Designing a minibinder for ferrous iron transport protein A

The target is ferrous iron transport protein A from Eubacteriales.

Target sequence: MIFLRLSELKANQSAIVHYIDNNLNIKRRLEDLGVISGTLITCTAKSPLGDPSAYRIRQTIIALRKQDAQHIIIGEVSPWIK

Starting binder sequence: EEEEEEEEEGLSDEELVKRLKERIKKLLKLMGIKDVFIDTDNPKELRSLYKIFKKQYEAMLAQ

The two are predicted to dock like this:
């Protein structure tokens, strides 16, 4: 299994969240939204200027800067995770 | 940079951020998104997000 950082997920790619680095001050808020181990997360858009990027989790969309997204560890990246 | 012209004078960065976030949330609701979390208060970043979501919404309508 190859692990990446959420900041590396490209537009229209999906991945399974593995964990959130303890160095992220919004970790608990993200966990409350469902950014937890095993949850599917999809990058819906990347900003042309670099930040922020948009991600969908369940019925929520989140917009994160690279500074924060790099602390979210993901795996199983594929447009075909189904 | 150009977006400021429409909401231009007299607006603080705080008011601009608030309006941009409200516009983004309204746009996402039109696309069927129930909740939204945005971790930035930078107006330039919010304008970039708005443009992205607006483009996505327009693409949805055109299919």
């Amino acid at each position: 299994m190859i692990f990446l950082r959420l900041s590396e997920l490209k537009a229209n790619q999906s991945a399974i969240v593995h964990y959130i680095d303890n160095n992220l001050n919004i970790k608990r808020r993200l966990e409350d939204l469902g950014v937890i181990s095993g949850t599917l997360i999809t990058c819906t858009a990347k900003s042309p200027l670099g930040d922020p990027s948009a991600y969908r989790i369940r019925q929520t969309i989140i917009a994160l800067r690279k500074q924060d997204a790099q602390h979210i560890i993901i795996g199983e990246v594929s447009p075909w995770i189904k | 940079e150009e977006e400021e012209e429409e909401e231009e004078e007299g607006l603080s960065d705080e008011e601009l951020v608030k309006r941009l976030k409200e516009r983004i949330k309204k746009l996402l609701k039109l696309m069927g998104i129930k909740d939204v979390f945005i971790d930035t208060d930078n107006p330039k970043e919010l304008r970039s997000l708005y443009k992205i979501f607006k483009k996505q919404y327009e693409a949805m309508l055109a299919q």

Every structure and every change in binding described here is computed, not measured.

What happens with I38L in the binder's strand and Q56K in its second helix? The pair is predicted to improve binding greatly and becomes the running best. L38 only grazes target A63, against which I38 rested, while K56 keeps the hydrogen bond to the backbone of target T44. Elsewhere, a close approach of like charges between binder E45 and target D51 disappears. These shifts do not readily explain so large a gain, and neither substitution can be credited alone.

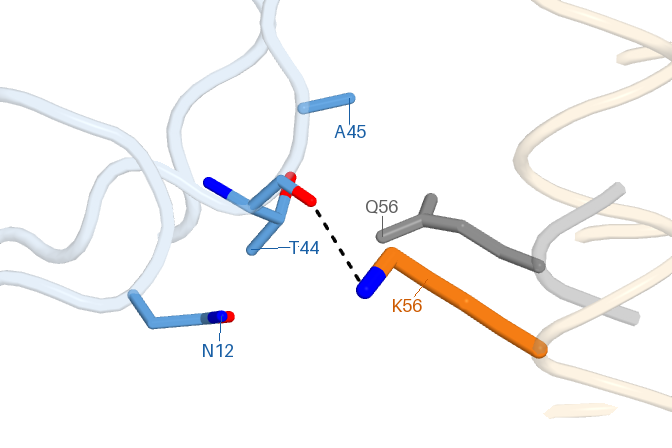
Q56K near target N12, T44 and A45, with the old side chain gray, the new one orange and target residues blue. Here and below, any dashes link polar atoms that lie close in one sampled model; the discussion ignores those that don't recur across predictions.

How do V36F and F37I, neighbors in the strand, fare together? They come out far behind in the prediction. F36 gains contact with target I61. I37 keeps the backbone hydrogen bonds to target I61 and A63, but gives up the phenylalanine's reach to I26, R29, L30 and L64. Uncovering that largely hydrophobic patch is a plausible cost.

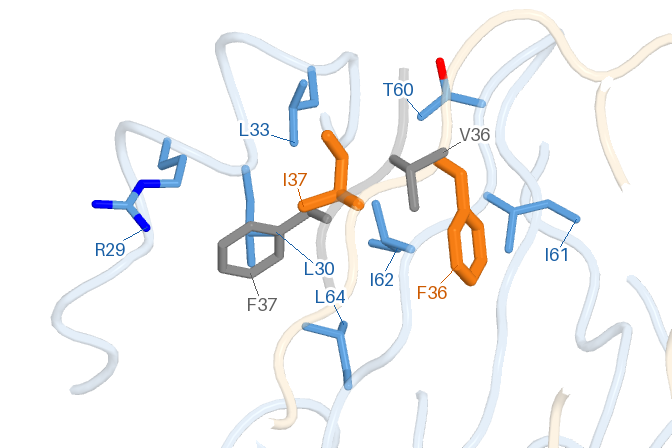
V36F and F37I among target R29, L30, L33, I61, I62 and L64.

What does G32W do in the loop before the strand? It is predicted to be tolerated, leaving the running best unchanged. Glycine hardly met target Q59, whereas the backbone of W32 hydrogen-bonds to it. Binder K34 loses a hydrogen bond to the same residue, so the changes may cancel.

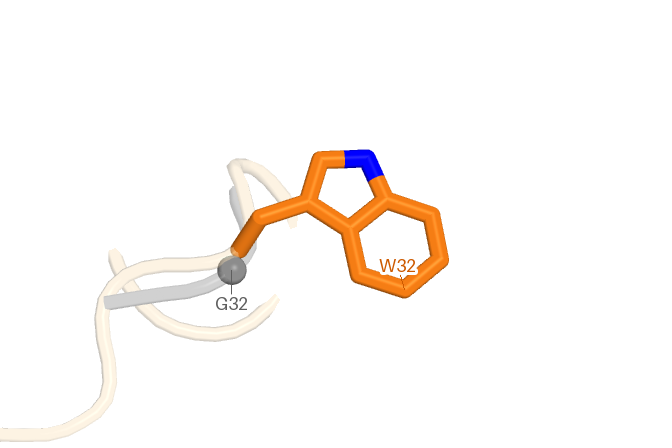
G32W, with no target residue near enough to be drawn.

And L49F, in the second helix? This is predicted to impair binding. The leucine lay against target P52, and the ring extends to S53, A54 and A63 as well, while binder E45 loses contact with target D51. Touching more residues need not mean fitting better, and the ring may be too bulky here.

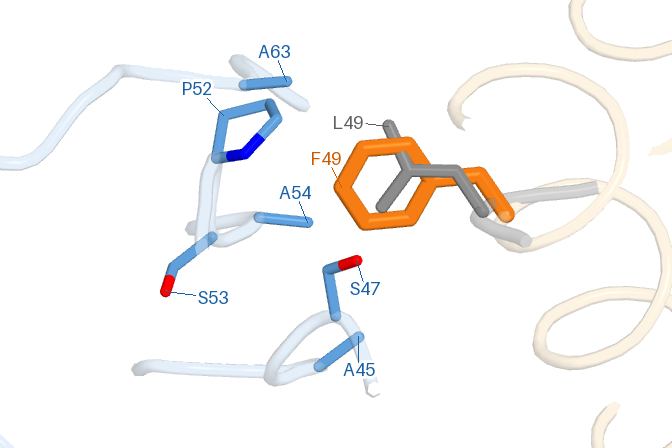
L49F beside target P52, S53, A54 and A63.

Suppose the loop's charges are rearranged by G32K and K34E: what follows? The variant comes out level in the prediction and is not kept. K32, like glycine, only brushes target Q59. E34 loses the lysine's side-chain contacts with Q59 but retains the backbone hydrogen bond, suggesting that the backbone matters more here.

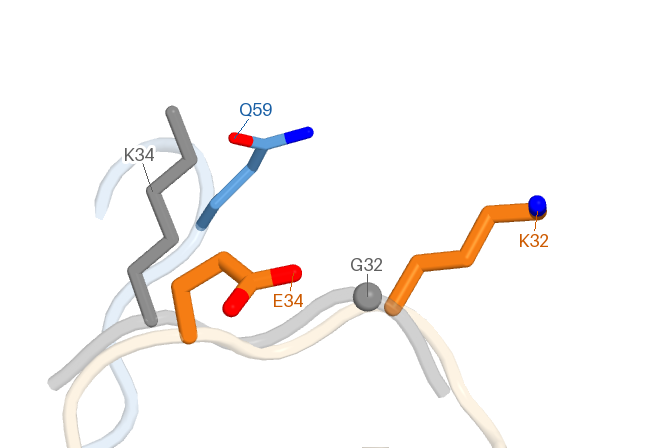
G32K and K34E next to target Q59.

How does F37I behave by itself? It underperforms the running best in silico. The strand's backbone bonds survive, as does packing with target L33 and I62, but the contacts with I26, R29, L30 and L64 vanish again. With the substitution isolated, the likely explanation is that the shorter, branched isoleucine leaves this patch poorly covered.

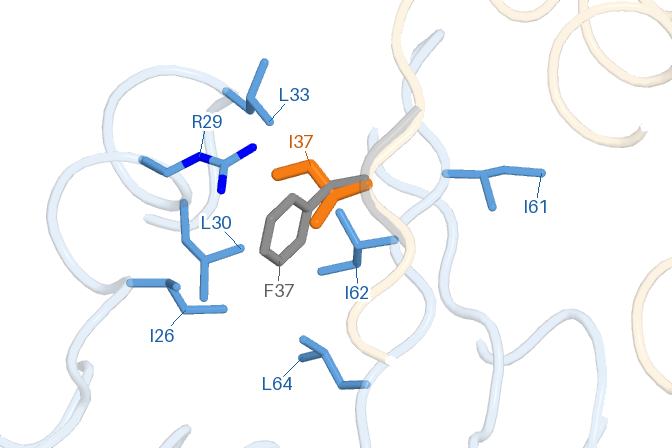
F37I facing target I26, R29, L30, L33, I62 and L64.

What about L28E in the first helix with L49Y in the second? The combination is predicted to be severely damaging. No reliable bound arrangement emerges, so the new contacts are unknown. The binder's L28 had rested on target I61, and its L49 on target P52. A charge beside a hydrophobic side chain, a large ring in limited space, or both could be responsible.

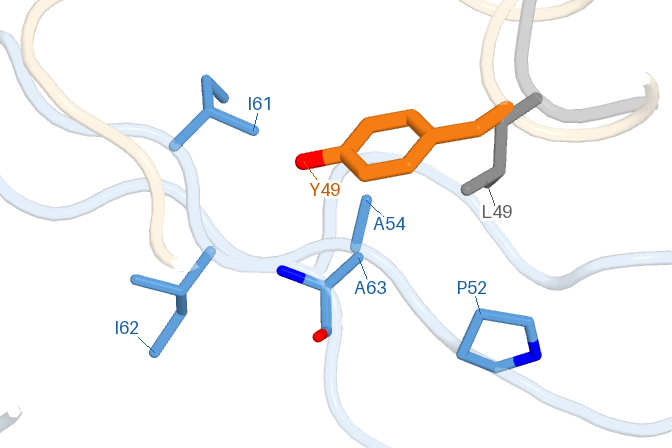
L49Y laid onto the earlier design's pose, near target P52, A54, I61 and A63.

What if two lysines are trimmed, by K34A in the loop and K44A in the second helix? The change is predicted to be neutral, and the running best stands. A34 gives up the side-chain contacts with target Q59 but keeps the backbone bond, and position 44 scarcely reaches target L49 either way. Neither lysine side chain seems to contribute much.

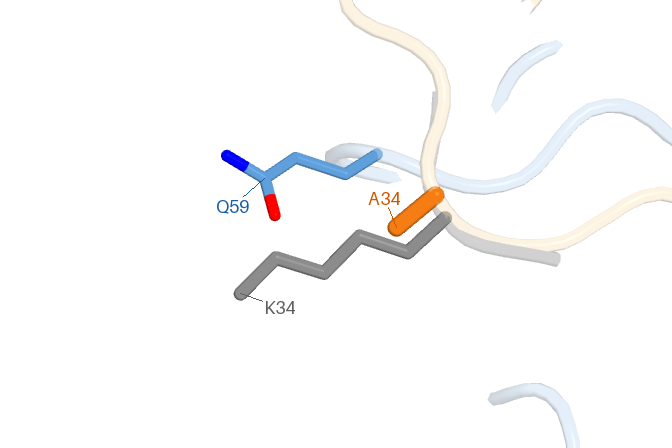
K34A alongside target Q59.

Where do I33M in the loop and D35N in the strand leave the design? They are predicted to be tolerated, without displacing the running best. Methionine covers the same target residues as isoleucine: R56, Q59, T60 and I61. N35 preserves the backbone bonds to target Q59 and I61 and adds contact with L33. Similar side chains appear to do similar work.

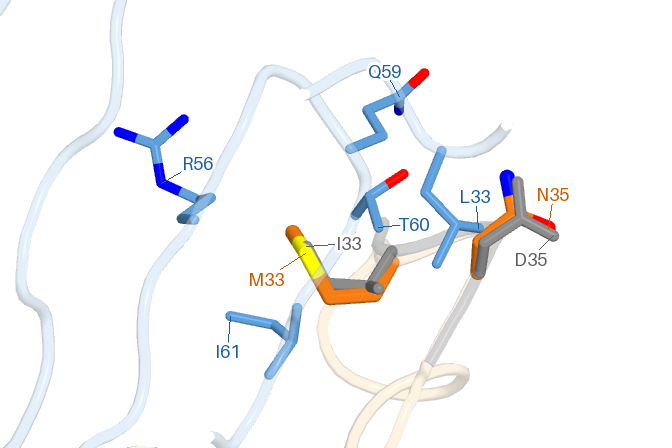
I33M and D35N with target L33, R56, Q59, T60 and I61.

How does the binder take L28M and L49V, one in each helix? The pair comes out behind in the prediction. M28 still meets target I61 and V49 still meets target P52, although binder E45 moves near the like charge of target D51 and binder I33 leaves target Q59. The contacts offer no clear cause, though the leucines may simply fit better.

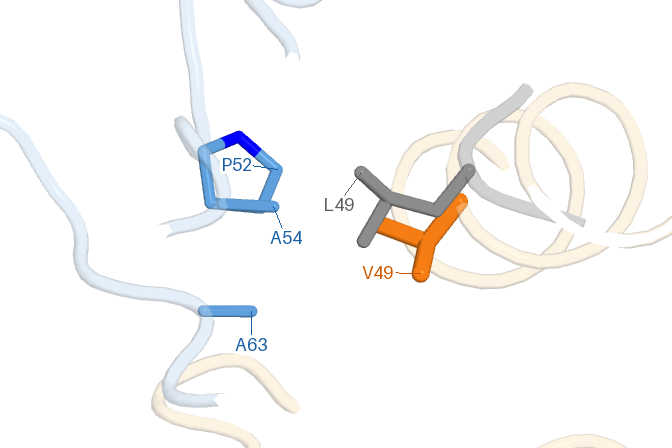
L49V near target P52, A54 and A63.

What comes of E45L and L49M, both in the second helix? They are predicted to impair binding sharply. M49 adds target A63 to its contact with P52. L45 also touches P52, but cannot make the salt bridge that glutamate formed with target R65. Losing that charge pair is a reasonable suspect, though the methionine may share the blame.

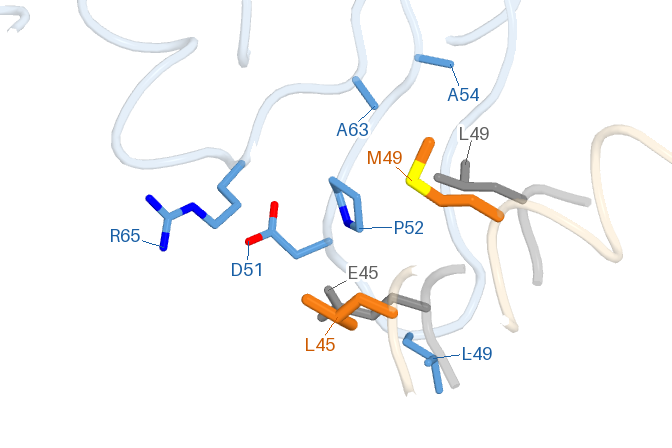
E45L and L49M amid target D51, P52, A63 and R65.

And T40Y, in the loop after the strand, with I52V in the second helix? This variant falls far behind in the prediction. V52 stays against target A45. Threonine touched target P52, whereas tyrosine lies along A63, L64 and R65 and hydrogen-bonds to the backbone there. Meanwhile binder D39 loses its backbone bond to target A63, so the ring may be prying apart the end of the strand pairing.

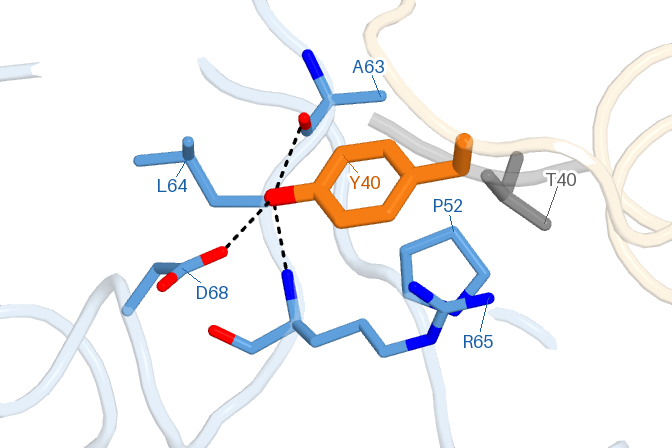
T40Y beside target P52, A63, L64 and R65.

What does T40D do at the same loop position? It is predicted to be advantageous and joins the running best. Aspartate keeps the contact with target P52 and adds packing and a salt bridge with R65. A further hold on the target that spares the strand pairing probably explains the gain, even though binder E45 now sits near the like charge of target D51.

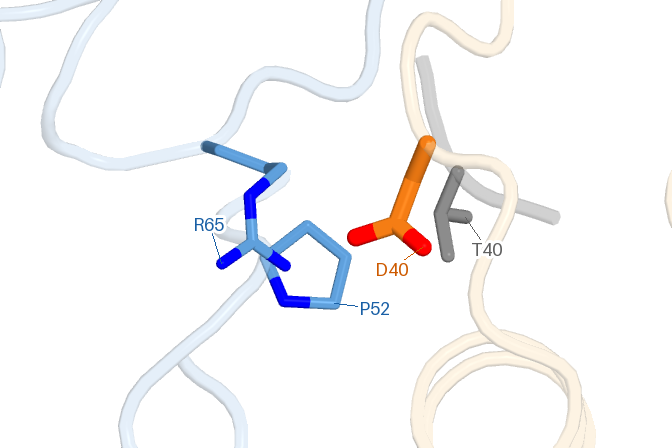
T40D with target P52 and R65.

What happens when the loops flanking the strand receive I33Y and D40I? The result is about even in silico, so D40 stays. Y33 keeps target R56, Q59 and I61 but loses T60. I40 trades the salt bridge with target R65 for packing against A63 and L64. Hydrophobic contact may stand in for the charge pair, or the two substitutions may offset each other.

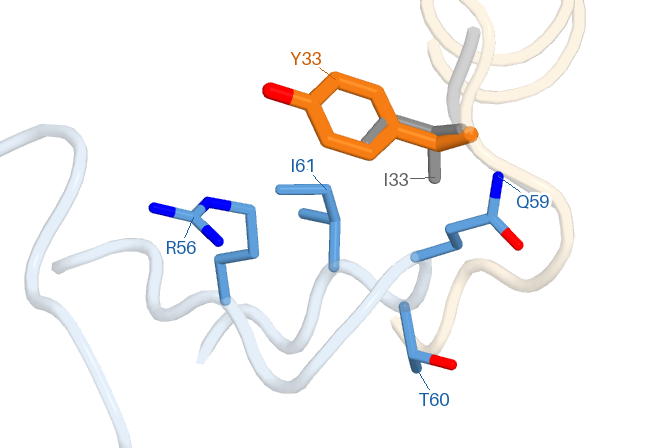
I33Y near target R56, Q59, T60 and I61.

How does the strand respond to F37H? The substitution is predicted to be damaging. Histidine retains the backbone bonds and touches target L33 and I62, but no longer reaches I26, R29 or L30. As with isoleucine, the probable cost is a hydrophobic patch left partly bare, this time by a smaller, more polar ring.

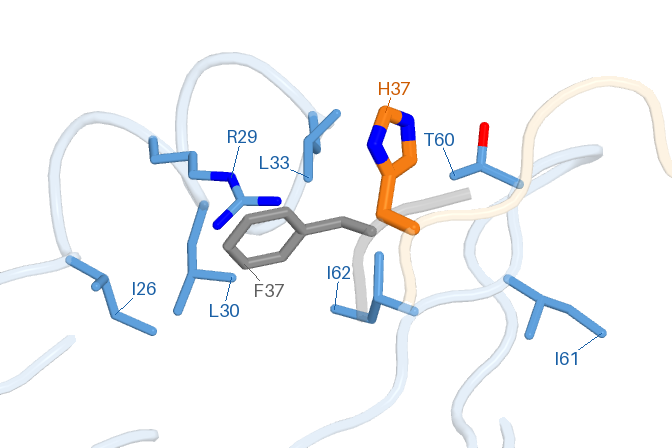
F37H facing target I26, R29, L30, L33 and I62.

What of I33L in the loop with L38K in the strand? They underperform badly in silico, and the variant cannot be placed on the target with confidence. Beforehand, binder I33 lay against target R56, Q59, T60 and I61, while L38 had little contact with A63. Lysine might disturb the binder's own packing, but there are no new contacts to support an explanation.

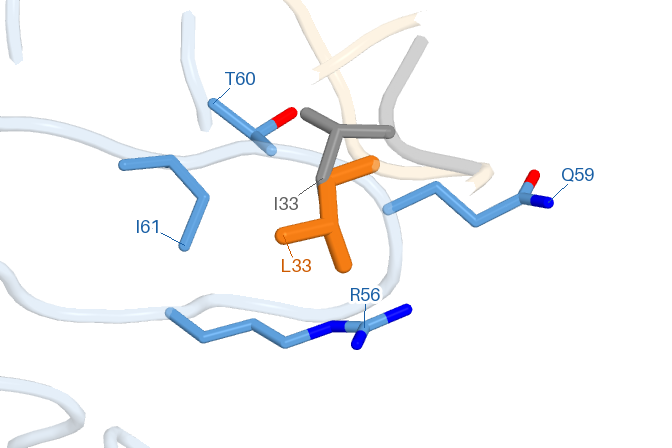
I33L superimposed on the earlier design's pose, with target R56, Q59, T60 and I61.

What if two aspartates are replaced, by D35R in the strand and D39F just beyond it? The pair comes out ahead in the prediction and is carried forward. R35 keeps its backbone bonds and adds a hydrogen bond to target T60. D39 touched target I26 and sat near the like charge of D68. F39 removes that repulsion and spreads over target I26, R29, L30, L33, I62 and L64, taking over R29 and L30 from binder F37. A nonpolar ring should suit this patch better than a carboxylate, although the trial does not separate the two substitutions.

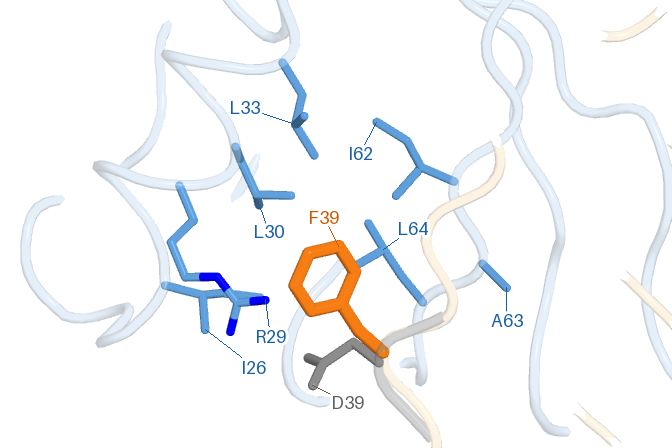
D39F among target I26, R29, L30, L33, I62 and L64.

How does F37H fare in this setting, together with K56Q in the second helix? The pair is predicted to be tolerated, and the running best is unchanged. H37 keeps target L33 and the backbone bonds but loses T60, while Q56 hydrogen-bonds to the backbone of target T44, which lysine was only skimming. With F39 covering the hydrophobic patch, position 37 probably matters less than before, though Q56 could also be compensating.

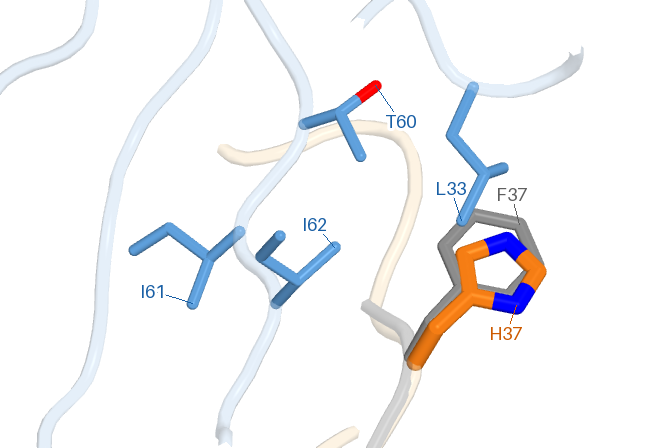
F37H beside target L33, T60, I61 and I62.

The best design overall carries D35R, I38L, D39F, T40D and Q56K. It comes out far ahead of the start in the prediction, with a confidently modelled interface.

Final binder sequence: EEEEEEEEEGLSDEELVKRLKERIKKLLKLMGIKRVFLFDDNPKELRSLYKIFKKKYEAMLAQ

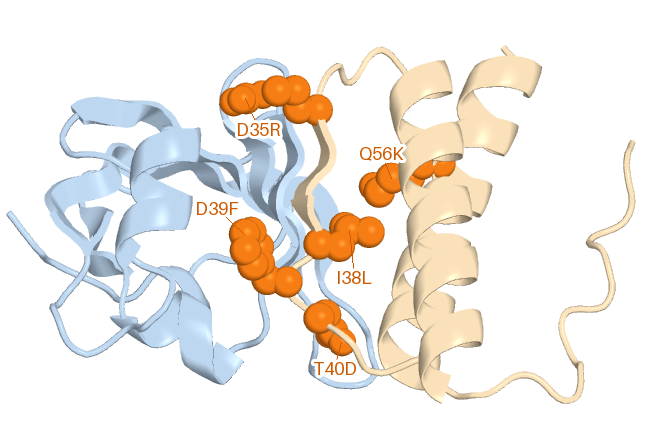
The final complex, with the target pale blue, the binder pale orange and side chains that differ from the start as orange spheres.

So what does this target want from a binder? The predictions favor a strand paired with the target's own, with backbone hydrogen bonds from binder positions 34, 35, 37 and 39 to target Q59, I61 and A63. They also favor a large hydrophobic ring over the target patch around I26, L30, L33 and I62, supplied first by F37 and then by F39. Near target R65, the binder's acidic D40 and E45 suit the site, although isoleucine at 40 is tolerated in one pairing. Leucine is the preferred residue of those tried at binder positions 28 and 49, against target I61 and P52. L38, K56 and R35 belong to favorable pairs, but their individual worth is unknown, and positions 32 to 34 accept a range of side chains.

The predictions argue against uncovering the hydrophobic patch and against an aromatic ring at binder position 49. Less certainly, since the evidence comes from paired substitutions, they disfavor tyrosine at 40, the loss of E45, and a charge in place of L28 or L38.